How does an antibody grip a largely helical surface where acidic, basic and neutral polar side chains lie among hydrophobic ones? Burying a polar group costs it its water, so both shape and chemistry matter. The target here is a bacterial carboxymuconolactone decarboxylase-like domain-containing protein, and the binder is an antibody Fv.

Target sequence: MKPRMNPYTVAPRTMQALMALQSYVNDCGLEHSLLELVKMRASQINGCAFCLNLHYTEARRQGESELRLQLLNAWRESPLYTARERAALAWTEALTLLAQTRAPDADYAELATHFDELERVNLTMAINTINAWNRIAVGFRSLHPVNE

Starting design: VH: DVQLQESGPSLVKPSQTLSLTCSVTGDSITNTAWSWIRKFPGNRLEYMGYVGRRGYTSYNPSLKSRISITRDTSKNQYYLDLNSVTTEDTATYYCANRIEGYWGQGTLVTVSA VL: DIVLTQSPATLSVTPGNSVSLSCRASQSFLGLIHWYQQKSHESPRLLIKAASLRASGIPSRFSGSGSGTDFTLSINSVETEDFGMYFCQQSFSAILTFGGGTKLEIK

The predicted pose of the binder on its target:
Amino acid sequence: MKPRMNPYTVAPRTMQALMALQSYVNDCGLEHSLLELVKMRASQINGCAFCLNLHYTEARRQGESELRLQLLNAWRESPLYTARERAALAWTEALTLLAQTRAPDADYAELATHFDELERVNLTMAINTINAWNRIAVGFRSLHPVNE
Amino acid sequence: DVQLQESGPSLVKPSQTLSLTCSVTGDSITNTAWSWIRKFPGNRLEYMGYVGRRGYTSYNPSLKSRISITRDTSKNQYYLDLNSVTTEDTATYYCANRIEGYWGQGTLVTVSA
Amino acid sequence: DIVLTQSPATLSVTPGNSVSLSCRASQSFLGLIHWYQQKSHESPRLLIKAASLRASGIPSRFSGSGSGTDFTLSINSVETEDFGMYFCQQSFSAILTFGGGTKLEIK
């Protein structure tokens, strides 16, 4: 299995714009553990092995439970997630599958009970950026590193 | 413009708690994340941790349970407490805005008997 | 943790010449690397964010490049005010890490 090309080499300025947006998202004030769950869930839906490996490793480094990561794709059936986390995960699914879901009113209403207006914009942007990374990695077939 | 200023003691005895204050002007500390960083003799920088919008904290594992970062939004200040200090905690301590690259001037804290 | 290794530790240069400073990461991450300058008795100043974006007010002689695990800060036509310490820093992880620094000094 080989990458189709390296977008950082081909279009460094294009990639720079995405890196700058990701830097803001990481530092916008949402808790990092929540952002890693969002990134993991979107990456599961989009089938991005590169992003799954990257964010699984980061989540574990920051103390995230192995069990919470293993059950994340079935989070609706698990009591291991807080109401705030569940609201973010629902919104992540809604926007990752946007063409199918059309961002339902019920998901947004639940989001609004746990996230203020600024947080809802920043969470939406976090979802947007991980989906962009997923599309780049899957589309150009970026390989995850193989570590022990 | 955003300005950060560290304040606190310059000398702390071993086993005591190092306590510092960062006073922020030009922005509300509730808008983004705010950090503590230290520079050891020999120019090594160590990120200690941050406090985010809702008061969530994340700490460097190397500091384990010794560190606490808190804030008082009414004073627009955030704080560092580092427990059980040793001479190895002697460093210049900086407060910093996590995203915009604004740092305070730094304050040297010496830990000695 | 993400380890950042900077090289060389010290770089001596005659003003007017160009230099490149290296930062190597222990793992690949989304290019979320930043460069800081710290002159004697001053706070660190952000030069480059997200690998290649100059921070506000930073002269065009500073540029950043790189991806994967290898990142470079370039200074074209070094000026006397550029001497000091340079640090790379990653912002991918919740806990940021810094490289050990490169001292740029007059030859």

All structures and binding effects described here are computed, not measured. Numbering is sequential along each chain, and each round is compared with the baseline, the best design so far.

## Round 1

Problem: Light-chain Leu53 in CDR-L2 rests against target Gln16. Rank L53D against the baseline: which binds more strongly?

Solution: Neither; they are predicted to be equivalent, and Leu53 stays. Aspartate only grazes Gln16, suggesting that this packing contributes little.

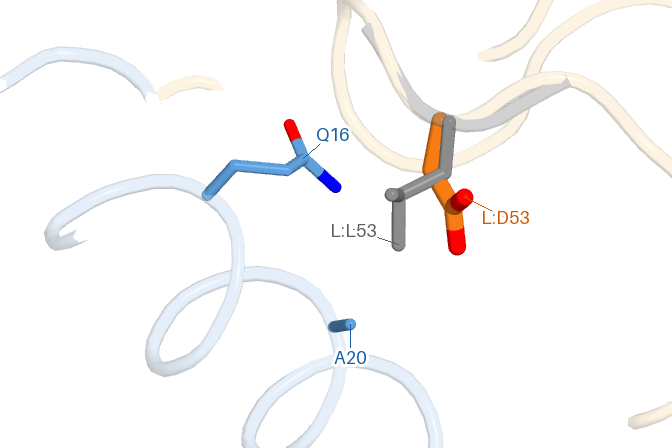
Light-chain L53D beside target Gln16 and Ala20, with the old side chain gray, the new one orange and target residues blue. The close-ups each come from a single predicted structure, whose polar contacts are dashed; the discussion ignores those that don't recur across predictions.

## Round 2

Problem: Light-chain Ala51 in CDR-L2 just brushes target Gln16. How would A51V change engagement?

Solution: It strengthens predicted engagement and joins the baseline. Valine reaches target Met19, probably burying hydrophobic surface that alanine leaves exposed.

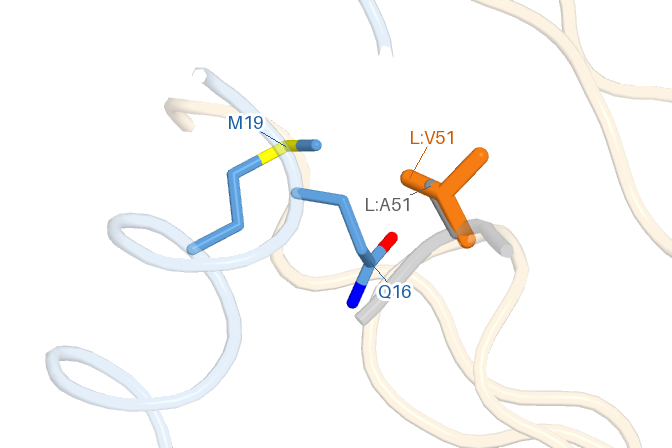
Light-chain A51V with target Gln16 and Met19.

## Round 3

Problem: Light-chain Leu32 in CDR-L1 lies against target Gln22 and Ser23. What is the effect of L32R?

Solution: Very unfavourable: predicted binding suffers greatly, and Leu32 stays. No reliable binding arrangement emerges, perhaps because a long, charged side chain cannot fit against this helix.

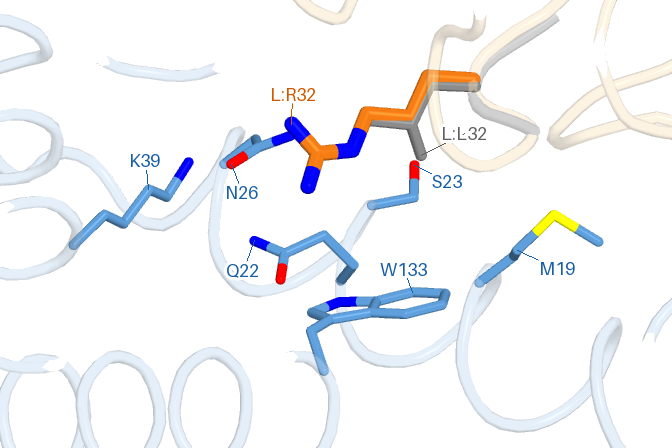
Light-chain L32R with target Met19, Gln22, Ser23, Asn26, Lys39 and Trp133.

## Round 4

Problem: Heavy-chain Ile99 in CDR-H3 contacts target Tyr24 and Asp27. Light-chain Ala50 in CDR-L2 contacts target Met19 and Ala20, and its backbone hydrogen-bonds to Gln16. Do I99V and A50G together bring stronger binding?

Solution: No, predicted binding weakens, and the baseline stands. Valine keeps both partners, while glycine loses the hydrogen bond and most of the packing. Either smaller side chain could loosen the fit.

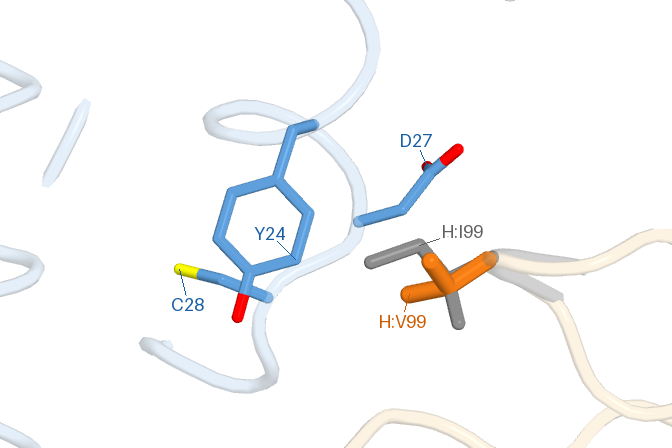
Heavy-chain I99V with target Tyr24, Asp27 and Cys28.

## Round 5

Problem: Heavy-chain Arg54 in CDR-H2 forms a salt bridge with target Glu119 and a hydrogen bond to the His114 backbone, but sits near the positive target Arg84. Does R54V affect binding?

Solution: It seems to: predicted binding weakens sharply, and Arg54 stays. The variant cannot be placed with confidence. Arginine's polar interactions, impossible for valine, probably outweigh the nearby repulsion.

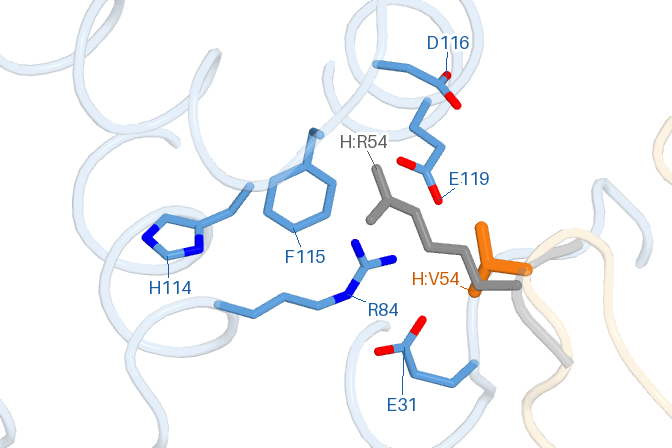
Heavy-chain R54V, laid onto the baseline's pose, with target Arg84, His114 and Glu119.

## Round 6

Problem: Heavy-chain Ala33 in CDR-H1 skims target Asp27 and Gly29, while heavy-chain Ile99 contacts target Tyr24 and Asp27. Do A33L and I99L make a better binder?

Solution: Yes, they are predicted to, and both are carried forward. Leu33 settles against Asp27 and Gly29, and Leu99 keeps isoleucine's partners. Heavy-chain Tyr50 gains a hydrogen bond to target His32, although bonds to target Gly29 and Gln62 disappear. Fuller packing may explain the gain, but neither substitution is tested alone.

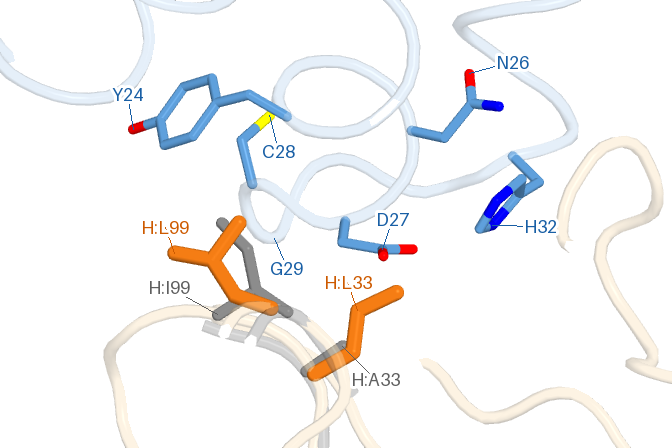
Heavy-chain A33L and I99L with target Tyr24, Asp27, Gly29 and His32.

## Round 7

Problem: Heavy-chain Leu33 covers target Asp27 and Gly29, and light-chain Leu53 now only grazes target Gln16 and Ala20. Which binds more strongly, the baseline or a variant with L33I and L53I?

Solution: The baseline is predicted to, so it stays. Both isoleucines keep similar contacts, but the light-chain Ala50 and Ser52 backbones lose hydrogen bonds to target Gln16. That may outweigh a new salt bridge from heavy-chain Arg53 to target Glu119.

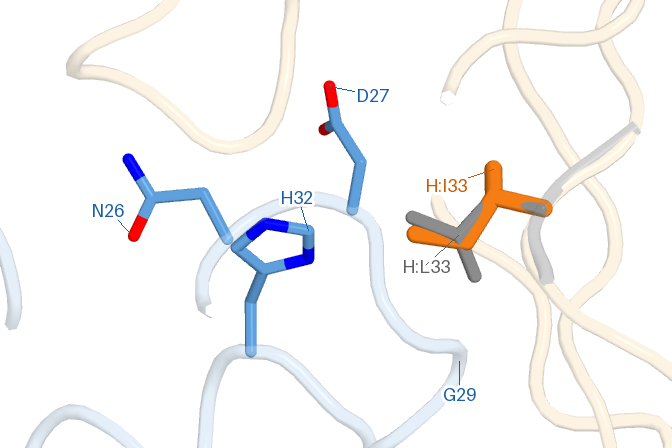
Heavy-chain L33I with target Asn26, Asp27, Gly29 and His32.

## Round 8

Problem: Heavy-chain Tyr56 in CDR-H2 leans on target Glu31. How would Y56L change engagement?

Solution: It weakens modelled engagement and is dropped. Leucine still meets Glu31, though a flat ring may cover it better. Elsewhere, heavy-chain Arg53 again pairs with target Glu119, and light-chain Ser52 loses its backbone bond.

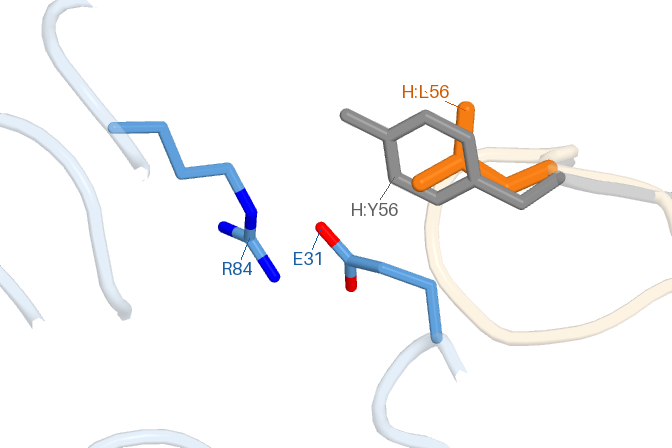
Heavy-chain Y56L with target Glu31 and Arg84.

## Round 9

Problem: Heavy-chain Arg98 in CDR-H3 forms a salt bridge with target Asp27. In CDR-L3, the light-chain Ser91 backbone hydrogen-bonds to target Asn26, and light-chain Phe92 contacts target Leu54, His55 and Glu58. What is the effect of R98K, S91W and F92L, plus light-chain L53S at the interface's edge?

Solution: Very unfavourable: predicted binding suffers greatly, and none is kept. With no dependable pose, contacts cannot explain the loss, though crowding by tryptophan is one possibility.

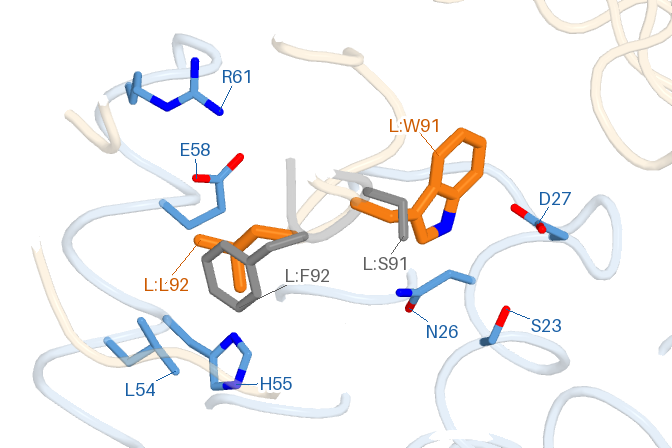
Light-chain S91W and F92L with target Asn26, Leu54, His55 and Glu58.

## Round 10

Problem: Heavy-chain Thr32 in CDR-H1 skims target Asp27, Cys28 and Gly29. Light-chain Ser93 in CDR-L3 hydrogen-bonds to target Glu58. Do T32I and S93D bring stronger binding?

Solution: No, predicted binding weakens sharply, and the baseline stands. Isoleucine remains peripheral. Aspartate pairs with target Arg61 but puts negative charge beside Glu58, a plausible penalty. Light-chain Gln27 also loses its bond to Arg61, and light-chain Leu32 loses its packing.

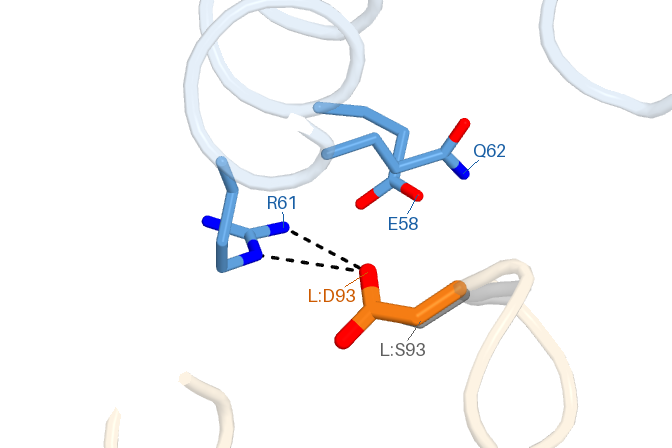
Light-chain S93D with target Glu58, Arg61 and Gln62.

## Round 11

Problem: Heavy-chain Asn31 (CDR-H1) grazes target Leu118, and light-chain Phe29 (CDR-L1) grazes target Leu54. Light-chain Ile33 (CDR-L1) and Ile95 (CDR-L3) make no lasting target contact. Does combining heavy-chain N31S with light-chain F29I, I33L and I95T affect binding?

Solution: It seems to: predicted binding improves, and all four enter the baseline. Thr95 hydrogen-bonds to target Gln62, Ser31 brushes target Cys28, and light-chain Ile29 and Leu33 stay off the target. Light-chain Ser93 regains its bond to Gln62, and heavy-chain Thr32 bonds to the target Asp27 backbone. This richer polar network may explain the gain, which belongs to the set.

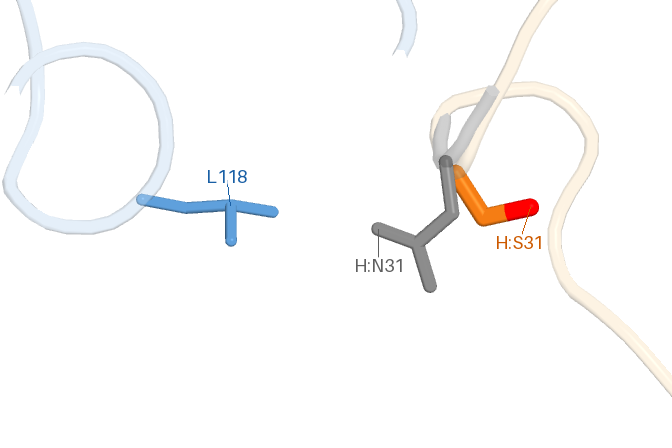
Heavy-chain N31S with target Leu118.

## Round 12

Problem: Light-chain Ser52 in CDR-L2 hydrogen-bonds to target Gln16 through both backbone and side chain. Does S52A make a better binder?

Solution: No, predicted binding is about the same, and Ser52 stays. Alanine keeps the backbone bond, so the hydroxyl appears dispensable.

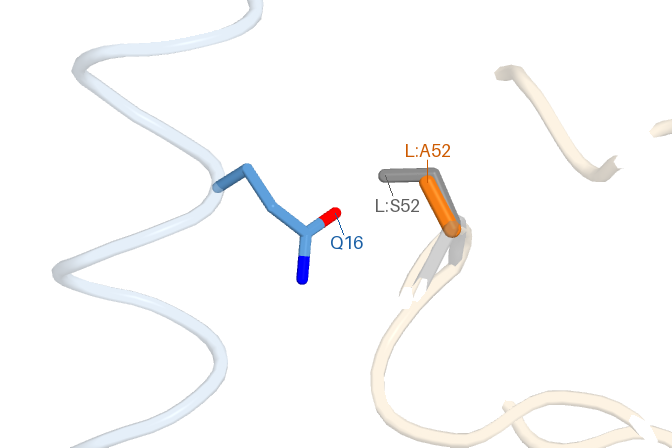
Light-chain S52A with target Gln16.

## Round 13

Problem: Light-chain Ser93 now hydrogen-bonds to target Glu58 and Gln62. Rank S93N against the baseline: which binds more strongly?

Solution: The baseline, by a wide predicted margin, so serine stays. Asparagine bonds to Glu58 but not Gln62. Light-chain Phe92 and Ala94 lose contacts with Glu58, and light-chain Ile2 leaves target Arg61. Even a neutral replacement seems disruptive here, probably through its size.

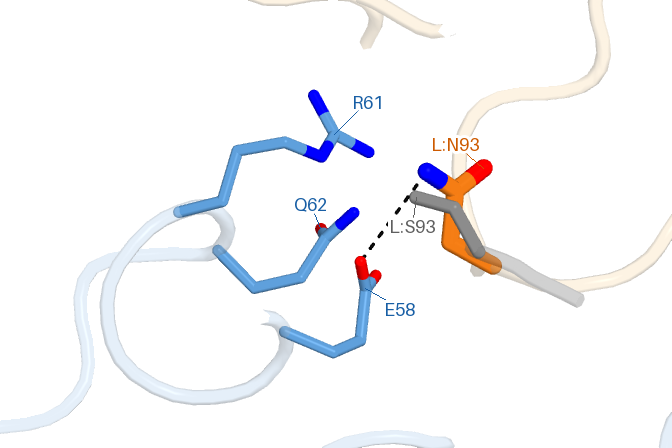
Light-chain S93N with target Glu58, Arg61 and Gln62.

## Round 14

Problem: Heavy-chain Tyr50 in CDR-H2 rests on target His32, hydrogen-bonding to its backbone and side chain. Light-chain Ser52 bonds to target Gln16. How would Y50F with S52T change engagement?

Solution: The pair weakens predicted engagement and is dropped. Phenylalanine loses hold of His32. Threonine contacts Gln16 and keeps a side-chain bond, but loses the backbone one. Light-chain Ala50 and heavy-chain Arg98 also lose packing. Either substitution could be responsible.

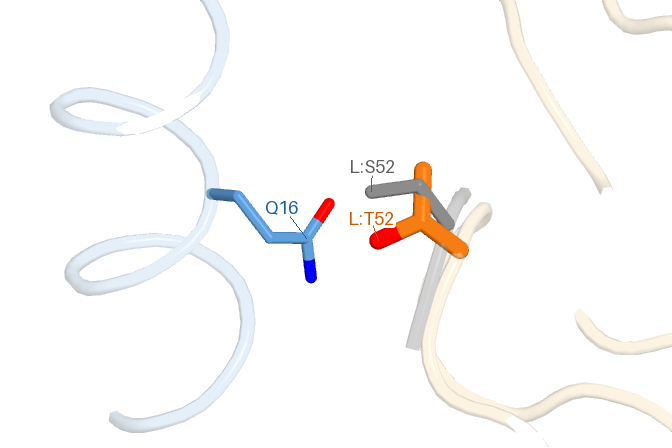
Light-chain S52T with target Gln16.

## Round 15

Problem: Heavy-chain Tyr50 still holds target His32 in the baseline. What is the effect of Y50S alone?

Solution: Neutral: predicted binding is essentially unaltered, and Tyr50 stays. Serine loses the His32 contacts and heavy-chain Thr32 loses its bond, while heavy-chain Arg53 gains a backbone bond to target Gly29, perhaps compensating. Tyrosine thus looks dispensable, so the previous loss may reflect light-chain S52T or a ring lacking its hydroxyl.

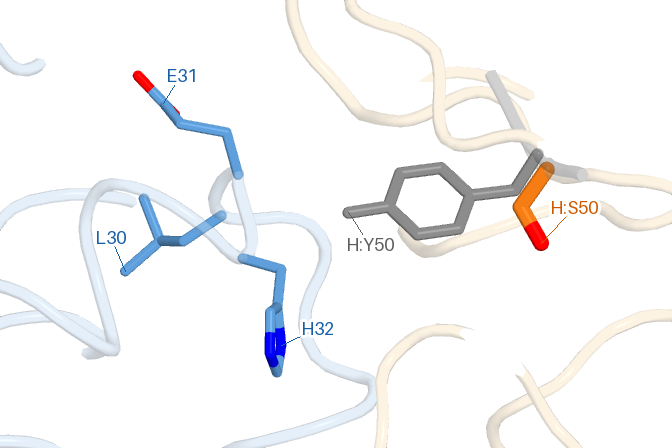
Heavy-chain Y50S with target Leu30, Glu31 and His32.

## Round 16

Problem: Heavy-chain Ser58 (CDR-H2) grazes target Gln62, and heavy-chain Arg98 pairs with target Asp27. Light-chain His34 (CDR-L1) brushes target Ser23, and light-chain Phe92 covers target Leu54, His55 and Glu58. Do S58F, R98G, H34Y and F92L bring stronger binding?

Solution: No, predicted binding weakens, and the baseline stands. Tyr34 hydrogen-bonds to Ser23, but Phe58 finds no stable partner, Gly98 loses the salt bridge, and Leu92 retains only Leu54. Light-chain bonds to Gln62 also vanish. Together these losses probably outweigh the gains.

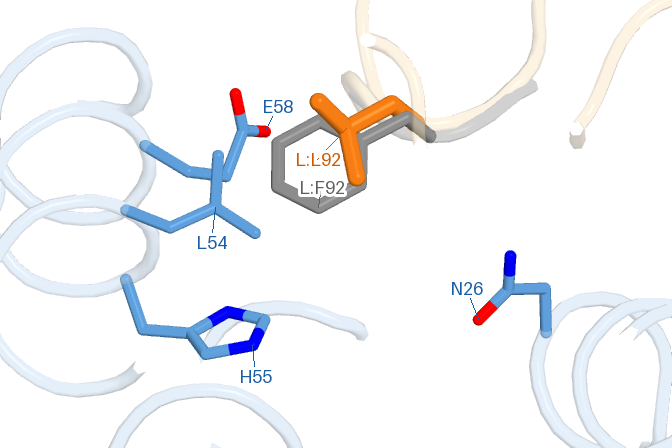
Light-chain F92L with target Asn26, Leu54, His55 and Glu58.

## The resulting design

The best design comes from round 11 and is predicted to bind far better than the start. It carries heavy-chain N31S, A33L and I99L, and light-chain F29I, I33L, A51V and I95T.

Final design: VH: DVQLQESGPSLVKPSQTLSLTCSVTGDSITSTLWSWIRKFPGNRLEYMGYVGRRGYTSYNPSLKSRISITRDTSKNQYYLDLNSVTTEDTATYYCANRLEGYWGQGTLVTVSA VL: DIVLTQSPATLSVTPGNSVSLSCRASQSILGLLHWYQQKSHESPRLLIKAVSLRASGIPSRFSGSGSGTDFTLSINSVETEDFGMYFCQQSFSATLTFGGGTKLEIK

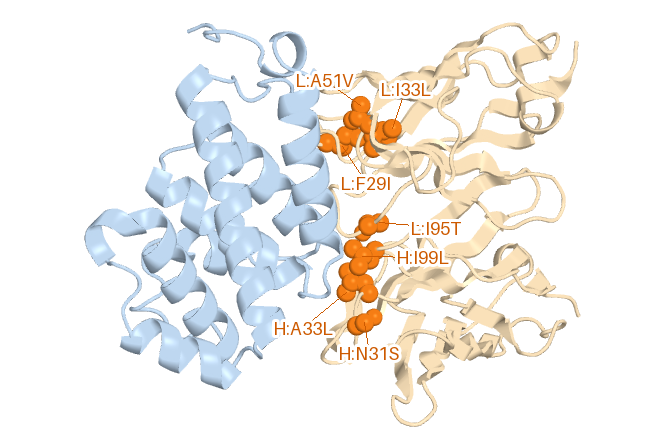
The final complex, with the target pale blue, the binder pale orange and side chains that differ from the start as orange spheres.

## What the target wants

On the heavy chain, the predictions favour arginines facing acids: Arg53, Arg54 and Arg98 meet target Asp116, Glu119 and Asp27 respectively, though only Arg54 is tested alone. They prefer Tyr56 to leucine against target Glu31, and favour Leu33 and Leu99, as a pair, around target Asp27.

On the light chain, they favour hydrophobic cover: Val51 on target Met19, Leu32 on target Gln22 and Ser23, and probably Phe92 across target Leu54, His55 and Glu58. Small hydroxyl side chains, Ser93 and possibly Thr95, suit target Glu58 and Gln62. The CDR-L2 backbone bonds to target Gln16 look worth preserving, whereas the side chains of light-chain Ser52 and Leu53 and heavy-chain Tyr50 allow some variation.

The predictions argue most clearly against arginine at light-chain 32, larger or acidic residues at light-chain 93, and trading heavy-chain Arg54 for a small hydrophobic side chain.